Side-chain swaps in an antibody Fv against Rickettsia typhi thioredoxin

The target was thioredoxin from Rickettsia typhi.

Target sequence: MVNNVTDISFKNEVLESDLPVIVDFWAEWCGPCKMLIPIIDEISKELQDKVKVLKMNIDENPKTPSEYGVRSIPTIMLFKNGEQKDTKIGLQQKKSLLDWINKSI

Starting Fv, numbered sequentially along each chain: VH: QVQLQQSGPRLVRPSQTLSLTCAISGDLDSGKKYAYSWIRQSPSRGLEWLGRTFPYVSGVNDYAVSVKSRITVNPDTSRNQFTLQLNSVTPEDTALYYCARSLASGFYFDIWGQGTLVTVSS VL: QSALTQPASVSGSPGQSITISCTGTSSDIEEIDLVSWYQQHPDKAPKVLLYEVTKRPSGVSSRFSGSKSGNTASLTISGLQAEDQADYHCSSFASGNQFVFGGGTKLTVL

Computed backbone of the complex, before any changes:
């Protein structure tokens, strides 16, 4: 089960993390986002010691998505050492996401 | 019954902006249930999805990779409309343009407009 | 050109069954169940026949059915009728939130 991050907790949970962090920006009405949830859960389990995986609801947390320019969902952002390093936009398949994460961490 | 009714010019000159409007009549529910798309059809490329908007979600759109540098889809919820703007058109943009509806949670287009043939020519 | 490949044309006689194929990549078809089919008569907008590979919207005849095997989705029309003469388009929802269409298949009822 991937944990939530909020506008309030983002600095502490993402920017100050010792591990690379993947943030999945999503919303309840978004079909592709719901399809991505089980894929992200599997990746989180497979990479649990190498990457921290979080999700952020953009309806409940409007500040961070706006600050990082989220204009399509799902959007999956990689953070490393407090900096945004890369971004994937839209629905992605598990193999594509794993390959992308492994190249980047 | 929900209907999509399209309007806009039928002739556009190369390098100009193609602008079309899709008016939604009937029940436009409280915002996040539906998404609205532009889809075009030509003999050489068949049906081609261009982009979609979520009218009651600020700043969220999806655009086809092939046109994302030139396209904007804007909702106007006060008029129950949404628009297509396609910049810097060429004759390759000549097509029959449709607007279409889908559920925001869904992946198919259940209601289509009547189509507007747009010719890009000098 | 099309992301999904369909035969350009198929034909059949009244009462027969025909199948129209739609072939894509693993990410377009095999790994995801988001194939839709549309019927389009001349000078009309497309009308959805099937979604999520096999599902029919209300009001669509059970003569239309769908299936998928590997990277190929199929539309089957049983009991062909004259009014089935039309163009048929497949679509899928691909990675990166991209809707993709096949090139279309013209069905001729002989």
């Amino acid at each position: 089960m991937v944990n939530n991050v909020t506008d309030i907790s983002f600095k502490n949970e993402v920017l100050e993390s010792d591990l690379p962090v993947i943030v999945d920006f999503w919303a309840e009405w978004c079909g592709p986002c719901k399809m991505l949830i089980p894929i992200i859960d599997e990746i989180s389990k497979e990479l649990q010691d190498k990457v921290k995986v979080l999700k952020m609801n953009i309806d409940e947390n409007p500040k961070t998505p706006s600050e990082y320019g989220v204009r399509s969902i799902p959007t999956i952002m990689l953070f490393k050492n407090g900096e945004q390093k890369d971004t994937k936009i839209g629905l992605q398949q598990k193999k594509s996401l794993l390959d992308w994460i492994n190249k980047s961490i | 019954q929900v209907q999509l009714q399209q309007s806009g010019p039928r002739l556009v000159r190369p390098s100009q902006t193609l602008s079309l409007t899709c008016a939604i009549s009937g029940d436009l529910d409280s915002g996040k249930k539906y998404a609205y798309s532009w889809i075009r059809q030509s003999p050489s490329r068949g049906l081609e999805w261009l982009g979609r908007t979520f009218p009651y979600v600020s700043g969220v759109n999806d655009y086809a990779v092939s046109v994302k540098s030139r396209i904007t889809v804007n909702p106007d919820t006060s008029r129950n409309q949404f628009t297509l703007q396609l910049n810097s058109v060429t004759p390759e943009d000549t097509a029959l343009y449709y607007c279409a509806r889908s559920l925001a949670s869904g992946f198919y287009f259940d209601i289509w407009g009547q189509g507007t043939l747009v010719t890009v020519s000098s | 050109q099309s992301a999904l490949t369909q035969p350009a044309s198929v034909s059949g006689s009244p009462g027969q069954s025909i199948t129209i194929s739609c072939t894509g990549t693993s990410s377009d078809i095999e790994e995801i169940d988001l194939v839709s089919w549309y019927q389009q008569h001349p000078d009309k907008a497309p009308k959805v026949l099937l979604y999520e590979v096999t599902k029919r919207p209300s009001g669509v005849s059970s003569r239309f059915s769908g299936s998928k095997s590997g990277n190929t989705a199929s539309l089957t029309i049983s009991g062909l009728q004259a009014e089935d003469q039309a163009d048929y388009h497949c679509s899928s929802f691909a990675s990166g939130n991209q809707f993709v269409f096949g090139g279309g298949t013209k069905l001729t009822v002989l």

All structures and changes in binding described here were computed, and none was measured.

The first design made the heavy-chain swap Y56F in CDR-H2, where the tyrosine had no consistent contact with the target. The predicted effect was strongly negative. No reliable bound pose emerged, and the contacts did not explain why losing a hydroxyl cost so much.

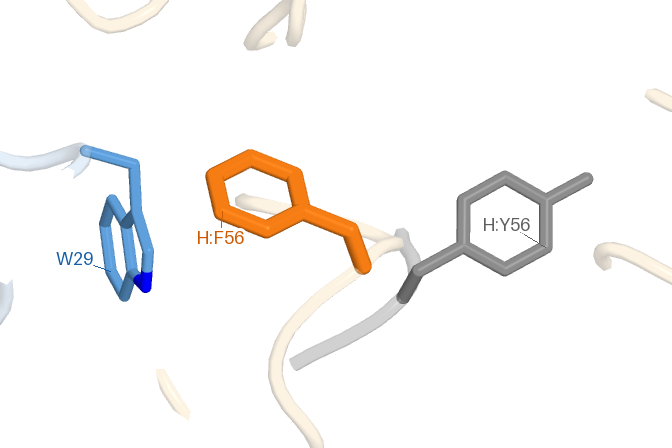
Heavy-chain Y56F overlaid on the earlier pose near target W29, with the old side chain gray, the new one orange and target residues blue. In every panel, a dashed line is a polar contact in that particular model; the text counts only contacts that most of the models share.

Next came light-chain N97D in CDR-L3. The asparagine hydrogen-bonded to the backbone of target I73 and L91 and rested against G90. The calculation strongly disfavored the swap and could not place the Fv with confidence. Aspartate has nearly the same shape, but it lacks the amide's hydrogen-bond donor and probably put a charge where the target backbone could not satisfy it.

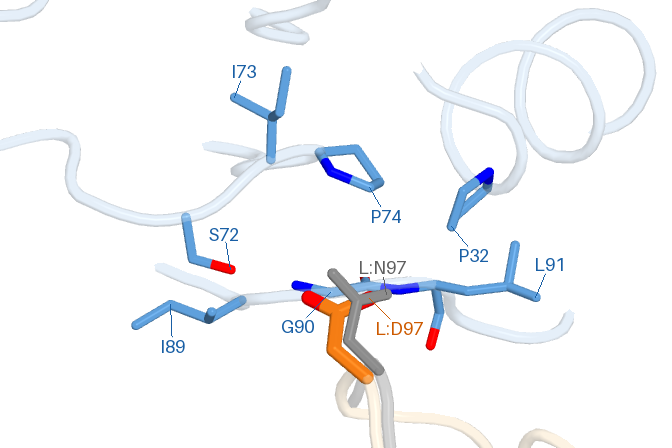
Light-chain N97D overlaid on the earlier pose, with target I73, G90 and L91.

Heavy-chain V57I added one carbon to a CDR-H2 valine that lay against target W29. Predicted binding was much weaker. The model found no dependable pose, so crowding against the tryptophan was only a possible explanation.

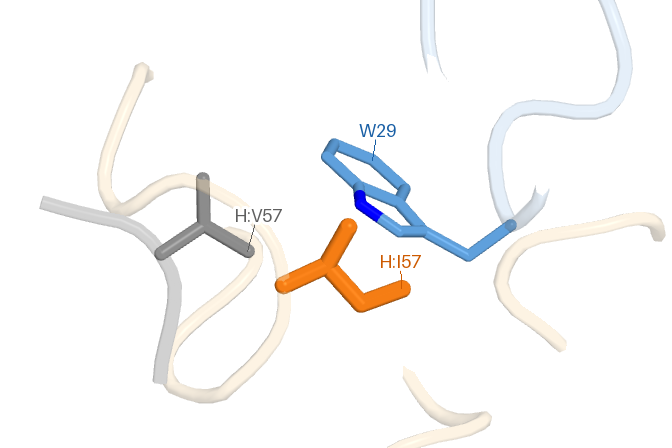
Heavy-chain V57I superimposed on the earlier pose beside target W29.

In the same loop, heavy-chain V60M replaced a valine that only grazed target W29, I58, R71, S72 and I73. The predicted effect was positive, and this design became the baseline. The methionine packed against target R71, S72 and I73, suggesting that its longer, flexible side chain reached a surface for which valine was too short.

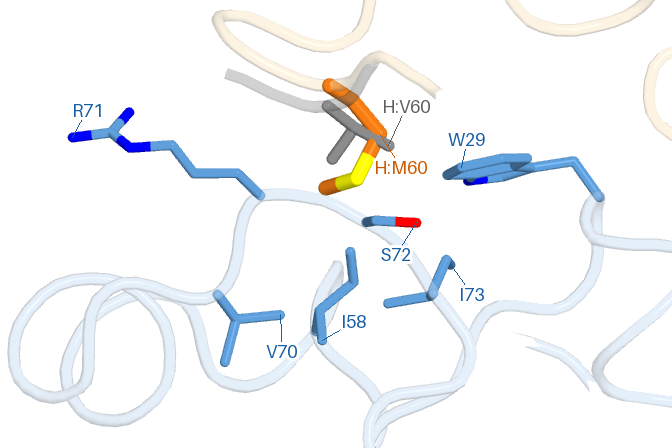
Heavy-chain V60M with target W29, I58, R71, S72 and I73.

Heavy-chain S105Y changed a CDR-H3 serine whose backbone hydrogen-bonded to the backbone of target W29. It was predicted to be highly deleterious. No convincing complex was modelled. With the two main chains so close, there may have been no room for an aromatic ring.

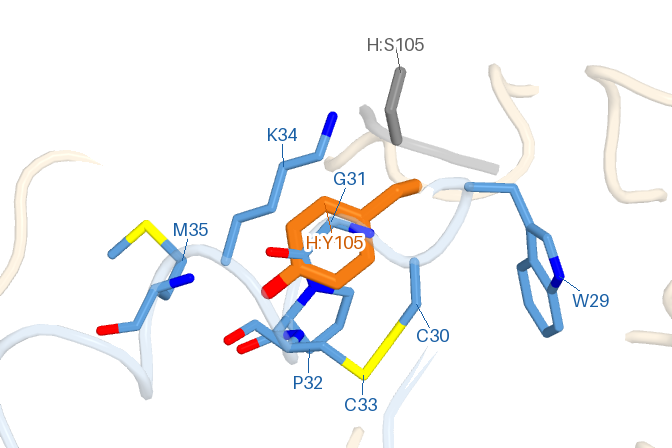
Heavy-chain S105Y overlaid on the earlier pose along target W29 to M35.

Heavy-chain Y56F was then tried on the baseline carrying M60, where the tyrosine again lacked a stable target contact. The calculation favored it, and it was carried forward. The phenylalanine packed against target W29, plausibly adding a nonpolar contact with the indole. The same swap had been strongly disfavored with valine at heavy-chain position 60, so its effect depended on that neighbor, perhaps through the way CDR-H2 sat on the target.

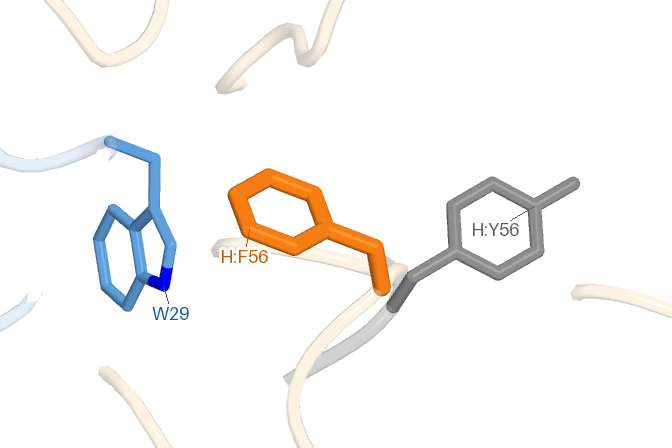
Heavy-chain Y56F beside target W29.

The next design carried heavy-chain A104W in CDR-H3. The alanine shared a main-chain hydrogen bond with target G31. Predicted binding fell sharply, and the pose became uncertain. A small residue probably let the loop approach the target glycine more closely than tryptophan could.

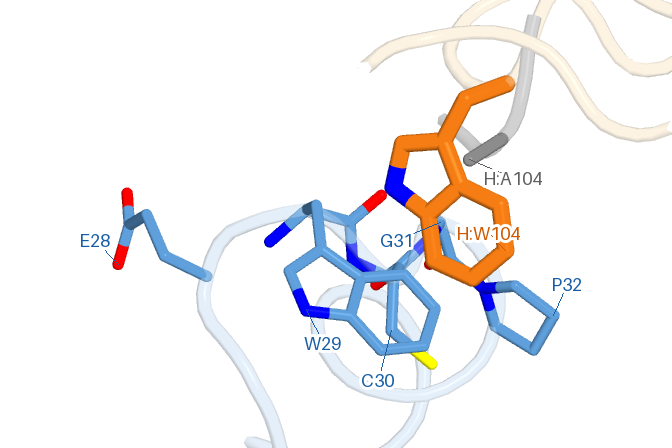
Heavy-chain A104W placed on the earlier pose near target W29, G31 and P32.

Light-chain F93V shortened a CDR-L3 residue whose ring lay against target P32 and L91. The predicted effect was negative. Valine kept no consistent contact with the target, presumably because it could not span the distance to those two nonpolar side chains.

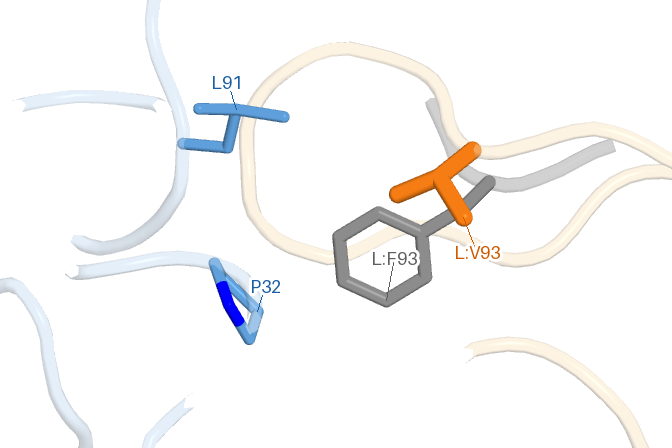
Light-chain F93V with target P32 and L91.

Two positions along, light-chain S95V replaced a serine that just brushed target L91, Q92 and Q93. The swap was predicted to be beneficial and joined the baseline. Valine packed against target Q93, while light-chain I32 lost its contact with target M35. The added nonpolar surface against the glutamine seemed to outweigh that loss.

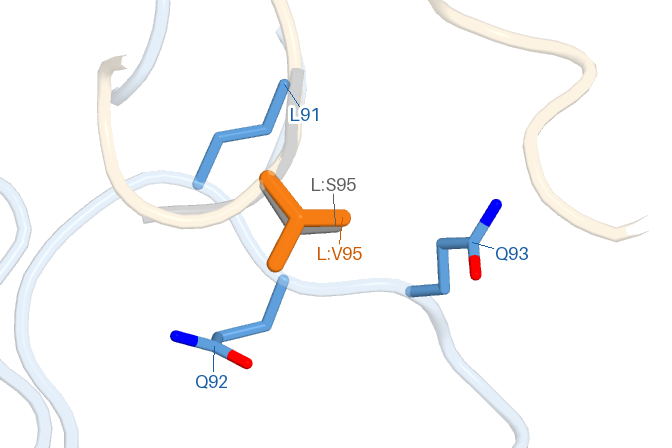
Light-chain S95V with target L91, Q92 and Q93.

Heavy-chain F107L altered the CDR-H3 phenylalanine that covered target G31, P32 and M35. Predicted binding was weaker. Leucine reached only P32, and although light-chain N97 gained a hydrogen bond to target S72, that apparently did not make up for the coverage given by a broad, flat ring.

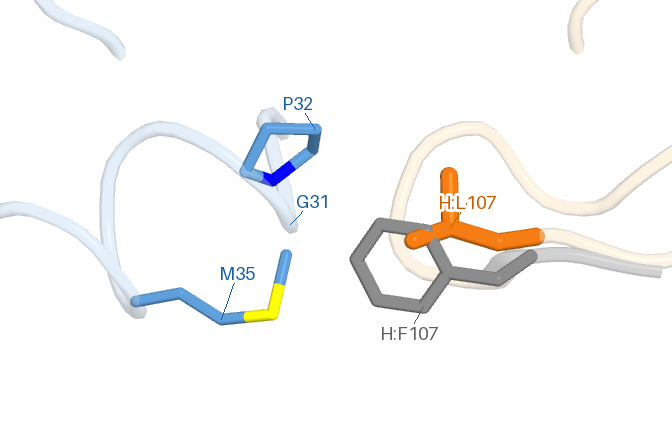
Heavy-chain F107L with target G31, P32 and M35.

Light-chain N97Y put an aromatic ring in place of the asparagine that bridged the backbone of target I73 and L91. The predicted effect was strongly negative. The resulting pose was unreliable, but tyrosine was likely both too large and unable to reproduce the amide's hydrogen bonds.

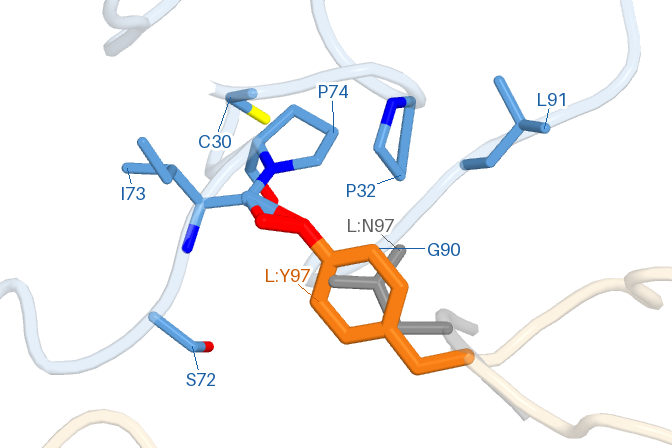
Light-chain N97Y among target P32, I73, G90 and L91.

Heavy-chain S105D returned to the serine with the main-chain bond to target W29. It was predicted to be roughly neutral, and the baseline kept serine. Aspartate preserved that bond and added a salt bridge to target K34, but heavy-chain A104 lost its backbone bond to target G31. The gain and the loss may have cancelled.

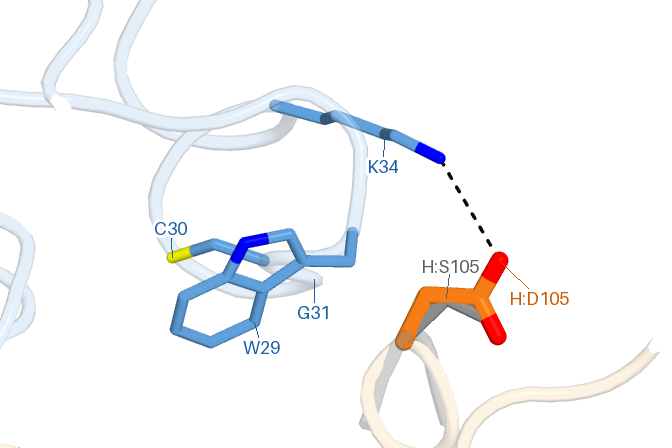
Heavy-chain S105D with target W29, G31 and K34.

With light-chain N97H, an imidazole replaced the amide that sat against target G90 and bonded to I73 and L91. The calculation heavily disfavored it and gave no trustworthy pose. Histidine can both donate and accept hydrogen bonds, but its ring probably could not do so in the same space and geometry.

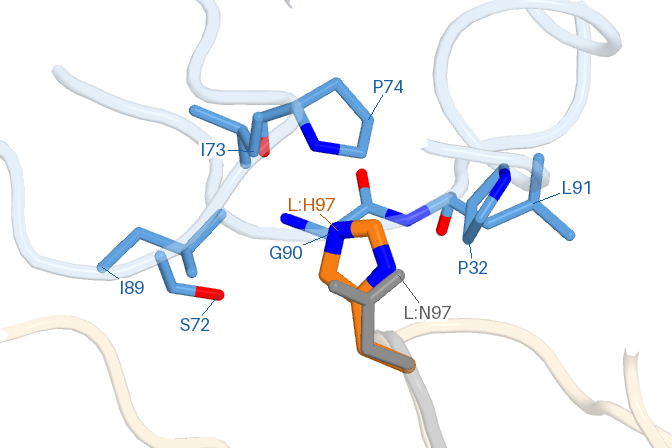
Light-chain N97H superimposed on the earlier pose, with target I73, G90 and L91.

Light-chain N97L exchanged the same backbone-binding asparagine for a nonpolar residue of similar size. Predicted binding was far weaker. Leucine packed against target P32 and G90 but made neither hydrogen bond. Light-chain G96 also lost its backbone bond to target L91, light-chain V95 its contact with target Q93, and heavy-chain A104 its packing against target W29, while heavy-chain N61 gained a backbone hydrogen bond to target S72. Filling the space was apparently not enough to hold CDR-L3 in place.

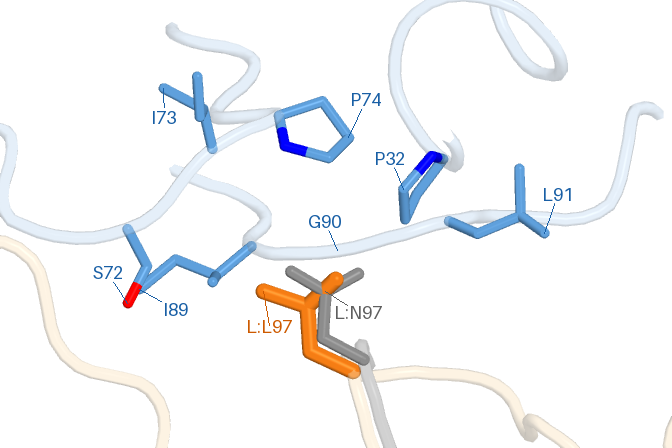
Light-chain N97L with target P32, I73, G90 and L91.

In CDR-L1, light-chain E30H changed a glutamate that touched target M35 and hydrogen-bonded to Q93. Predicted binding was essentially unchanged, and the swap was not kept. Histidine made no lasting target contact, but the backbone of light-chain S26 picked up a hydrogen bond to target Q93, which may have compensated.

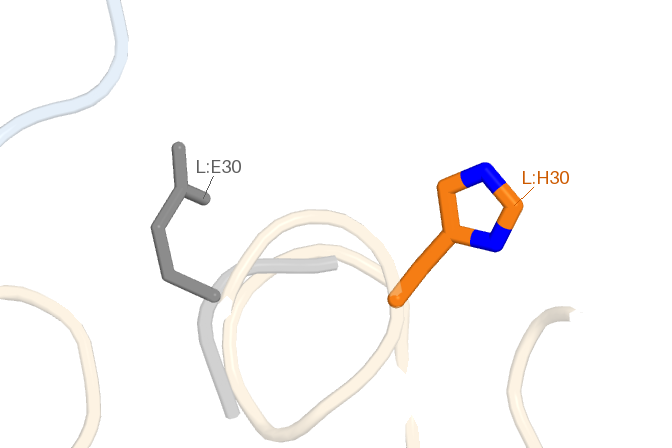
Light-chain E30H with the old binder overlaid on the new pose and no target residue near enough to draw.

Light-chain N97G removed the side chain that bonded to target I73 and L91 altogether. This was predicted to be very deleterious. Glycine made only glancing contact with target L91, light-chain F93 came away from that leucine, and heavy-chain A104 lost its bond to target G31. Since glycine adds no bulk, the likeliest common cause for all the swaps at this position was the loss of asparagine's precisely placed amide.

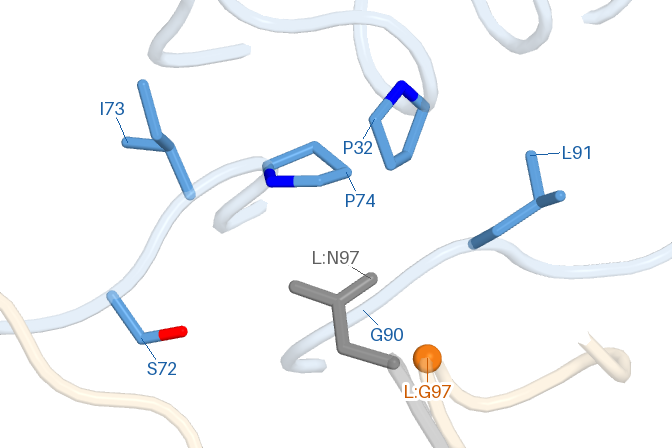
Light-chain N97G with target I73, G90 and L91.

Heavy-chain G59E gave a charged side chain to a CDR-H2 glycine that lay just within reach of target R71. The predicted effect was about neutral, so the baseline stood. Glutamate formed no steady contact, even with the arginine. Heavy-chain S58 gained packing against target W29, and heavy-chain M60 against target W29 and I58, possibly offset by the loss of the bond between heavy-chain A104 and target G31.

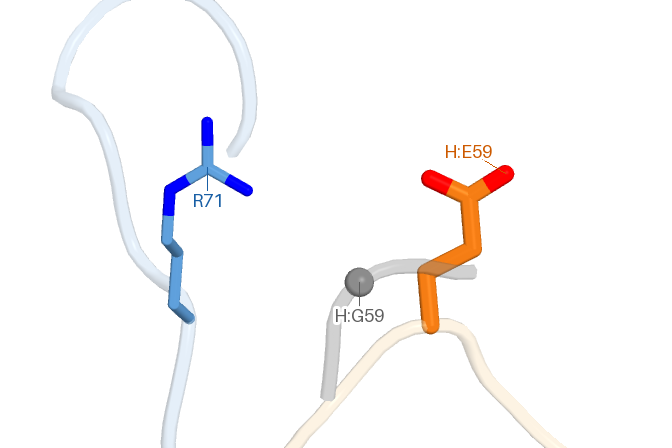
Heavy-chain G59E near target R71.

Heavy-chain S105L placed a branched nonpolar residue at the serine whose backbone paired with target W29. The calculation strongly disfavored it, and no well-defined pose resulted. Taken with tyrosine and aspartate, this suggested that the position accepted short polar side chains and had little tolerance for larger, more hydrophobic ones.

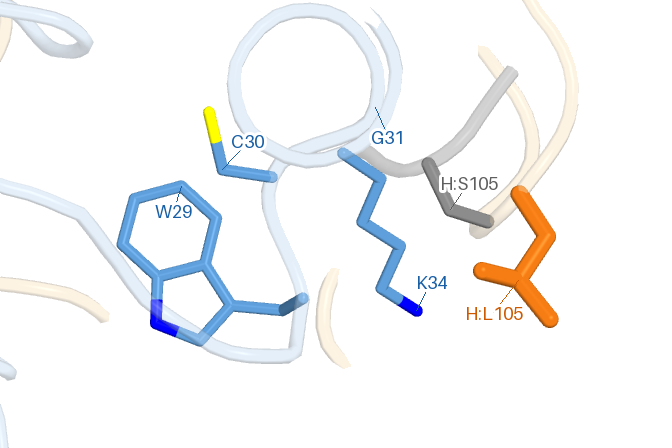
Heavy-chain S105L overlaid on the earlier pose near target W29, G31 and K34.

The best design overall combined heavy-chain V60M and Y56F with light-chain S95V. Its predicted binding was much stronger than that of the starting Fv, and its interface was modelled with confidence.

Final sequence: VH: QVQLQQSGPRLVRPSQTLSLTCAISGDLDSGKKYAYSWIRQSPSRGLEWLGRTFPFVSGMNDYAVSVKSRITVNPDTSRNQFTLQLNSVTPEDTALYYCARSLASGFYFDIWGQGTLVTVSS VL: QSALTQPASVSGSPGQSITISCTGTSSDIEEIDLVSWYQQHPDKAPKVLLYEVTKRPSGVSSRFSGSKSGNTASLTISGLQAEDQADYHCSSFAVGNQFVFGGGTKLTVL

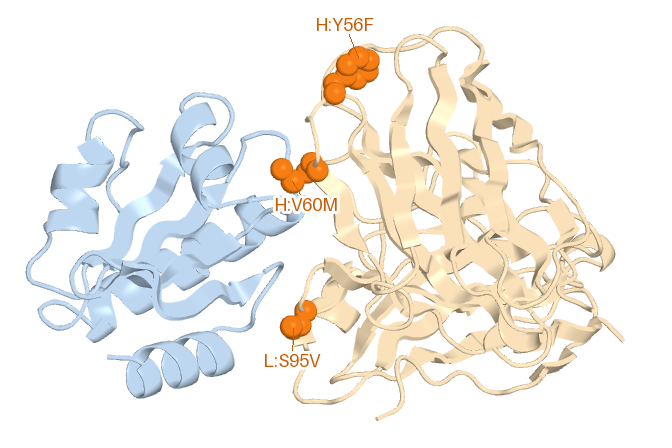
The whole final complex, with the target pale blue, the binder pale orange and the side chains that differ from the start as orange spheres.

The predictions favored a binder that hydrogen-bonded to the target's exposed backbone and packed nonpolar side chains around those bonds. The clearest preference was for asparagine at light-chain 97, bridging target I73 and L91, where acidic, aromatic, aliphatic and glycine replacements were all strongly disfavored. Main-chain bonds joined heavy-chain N61, A104 and S105 to target R71, G31 and W29 respectively, and light-chain G96 to target L91. The salt bridge from heavy-chain K32 to target D59 and the hydrogen bond from heavy-chain D62 to target S72 were present in both the starting and final models, though no swap tested them.

For packing, the calculation preferred phenylalanine at heavy-chain 107 and light-chain 93 over the target's P32, M35 and L91 patch, methionine at heavy-chain 60 against target R71 and S72, and valine at light-chain 95 against target Q93. Near target W29, it favored valine over isoleucine at heavy-chain 57. Phenylalanine at heavy-chain 56 was favored only with M60 present, and its contact with the tryptophan was no longer evident in the final model.

The predictions argued against bulky residues at heavy-chain 104 and 105, and against trading heavy-chain F107 or light-chain F93 for smaller aliphatic side chains. Changing the charge with heavy-chain G59E or S105D, or with light-chain E30H, was tolerated but brought no predicted gain.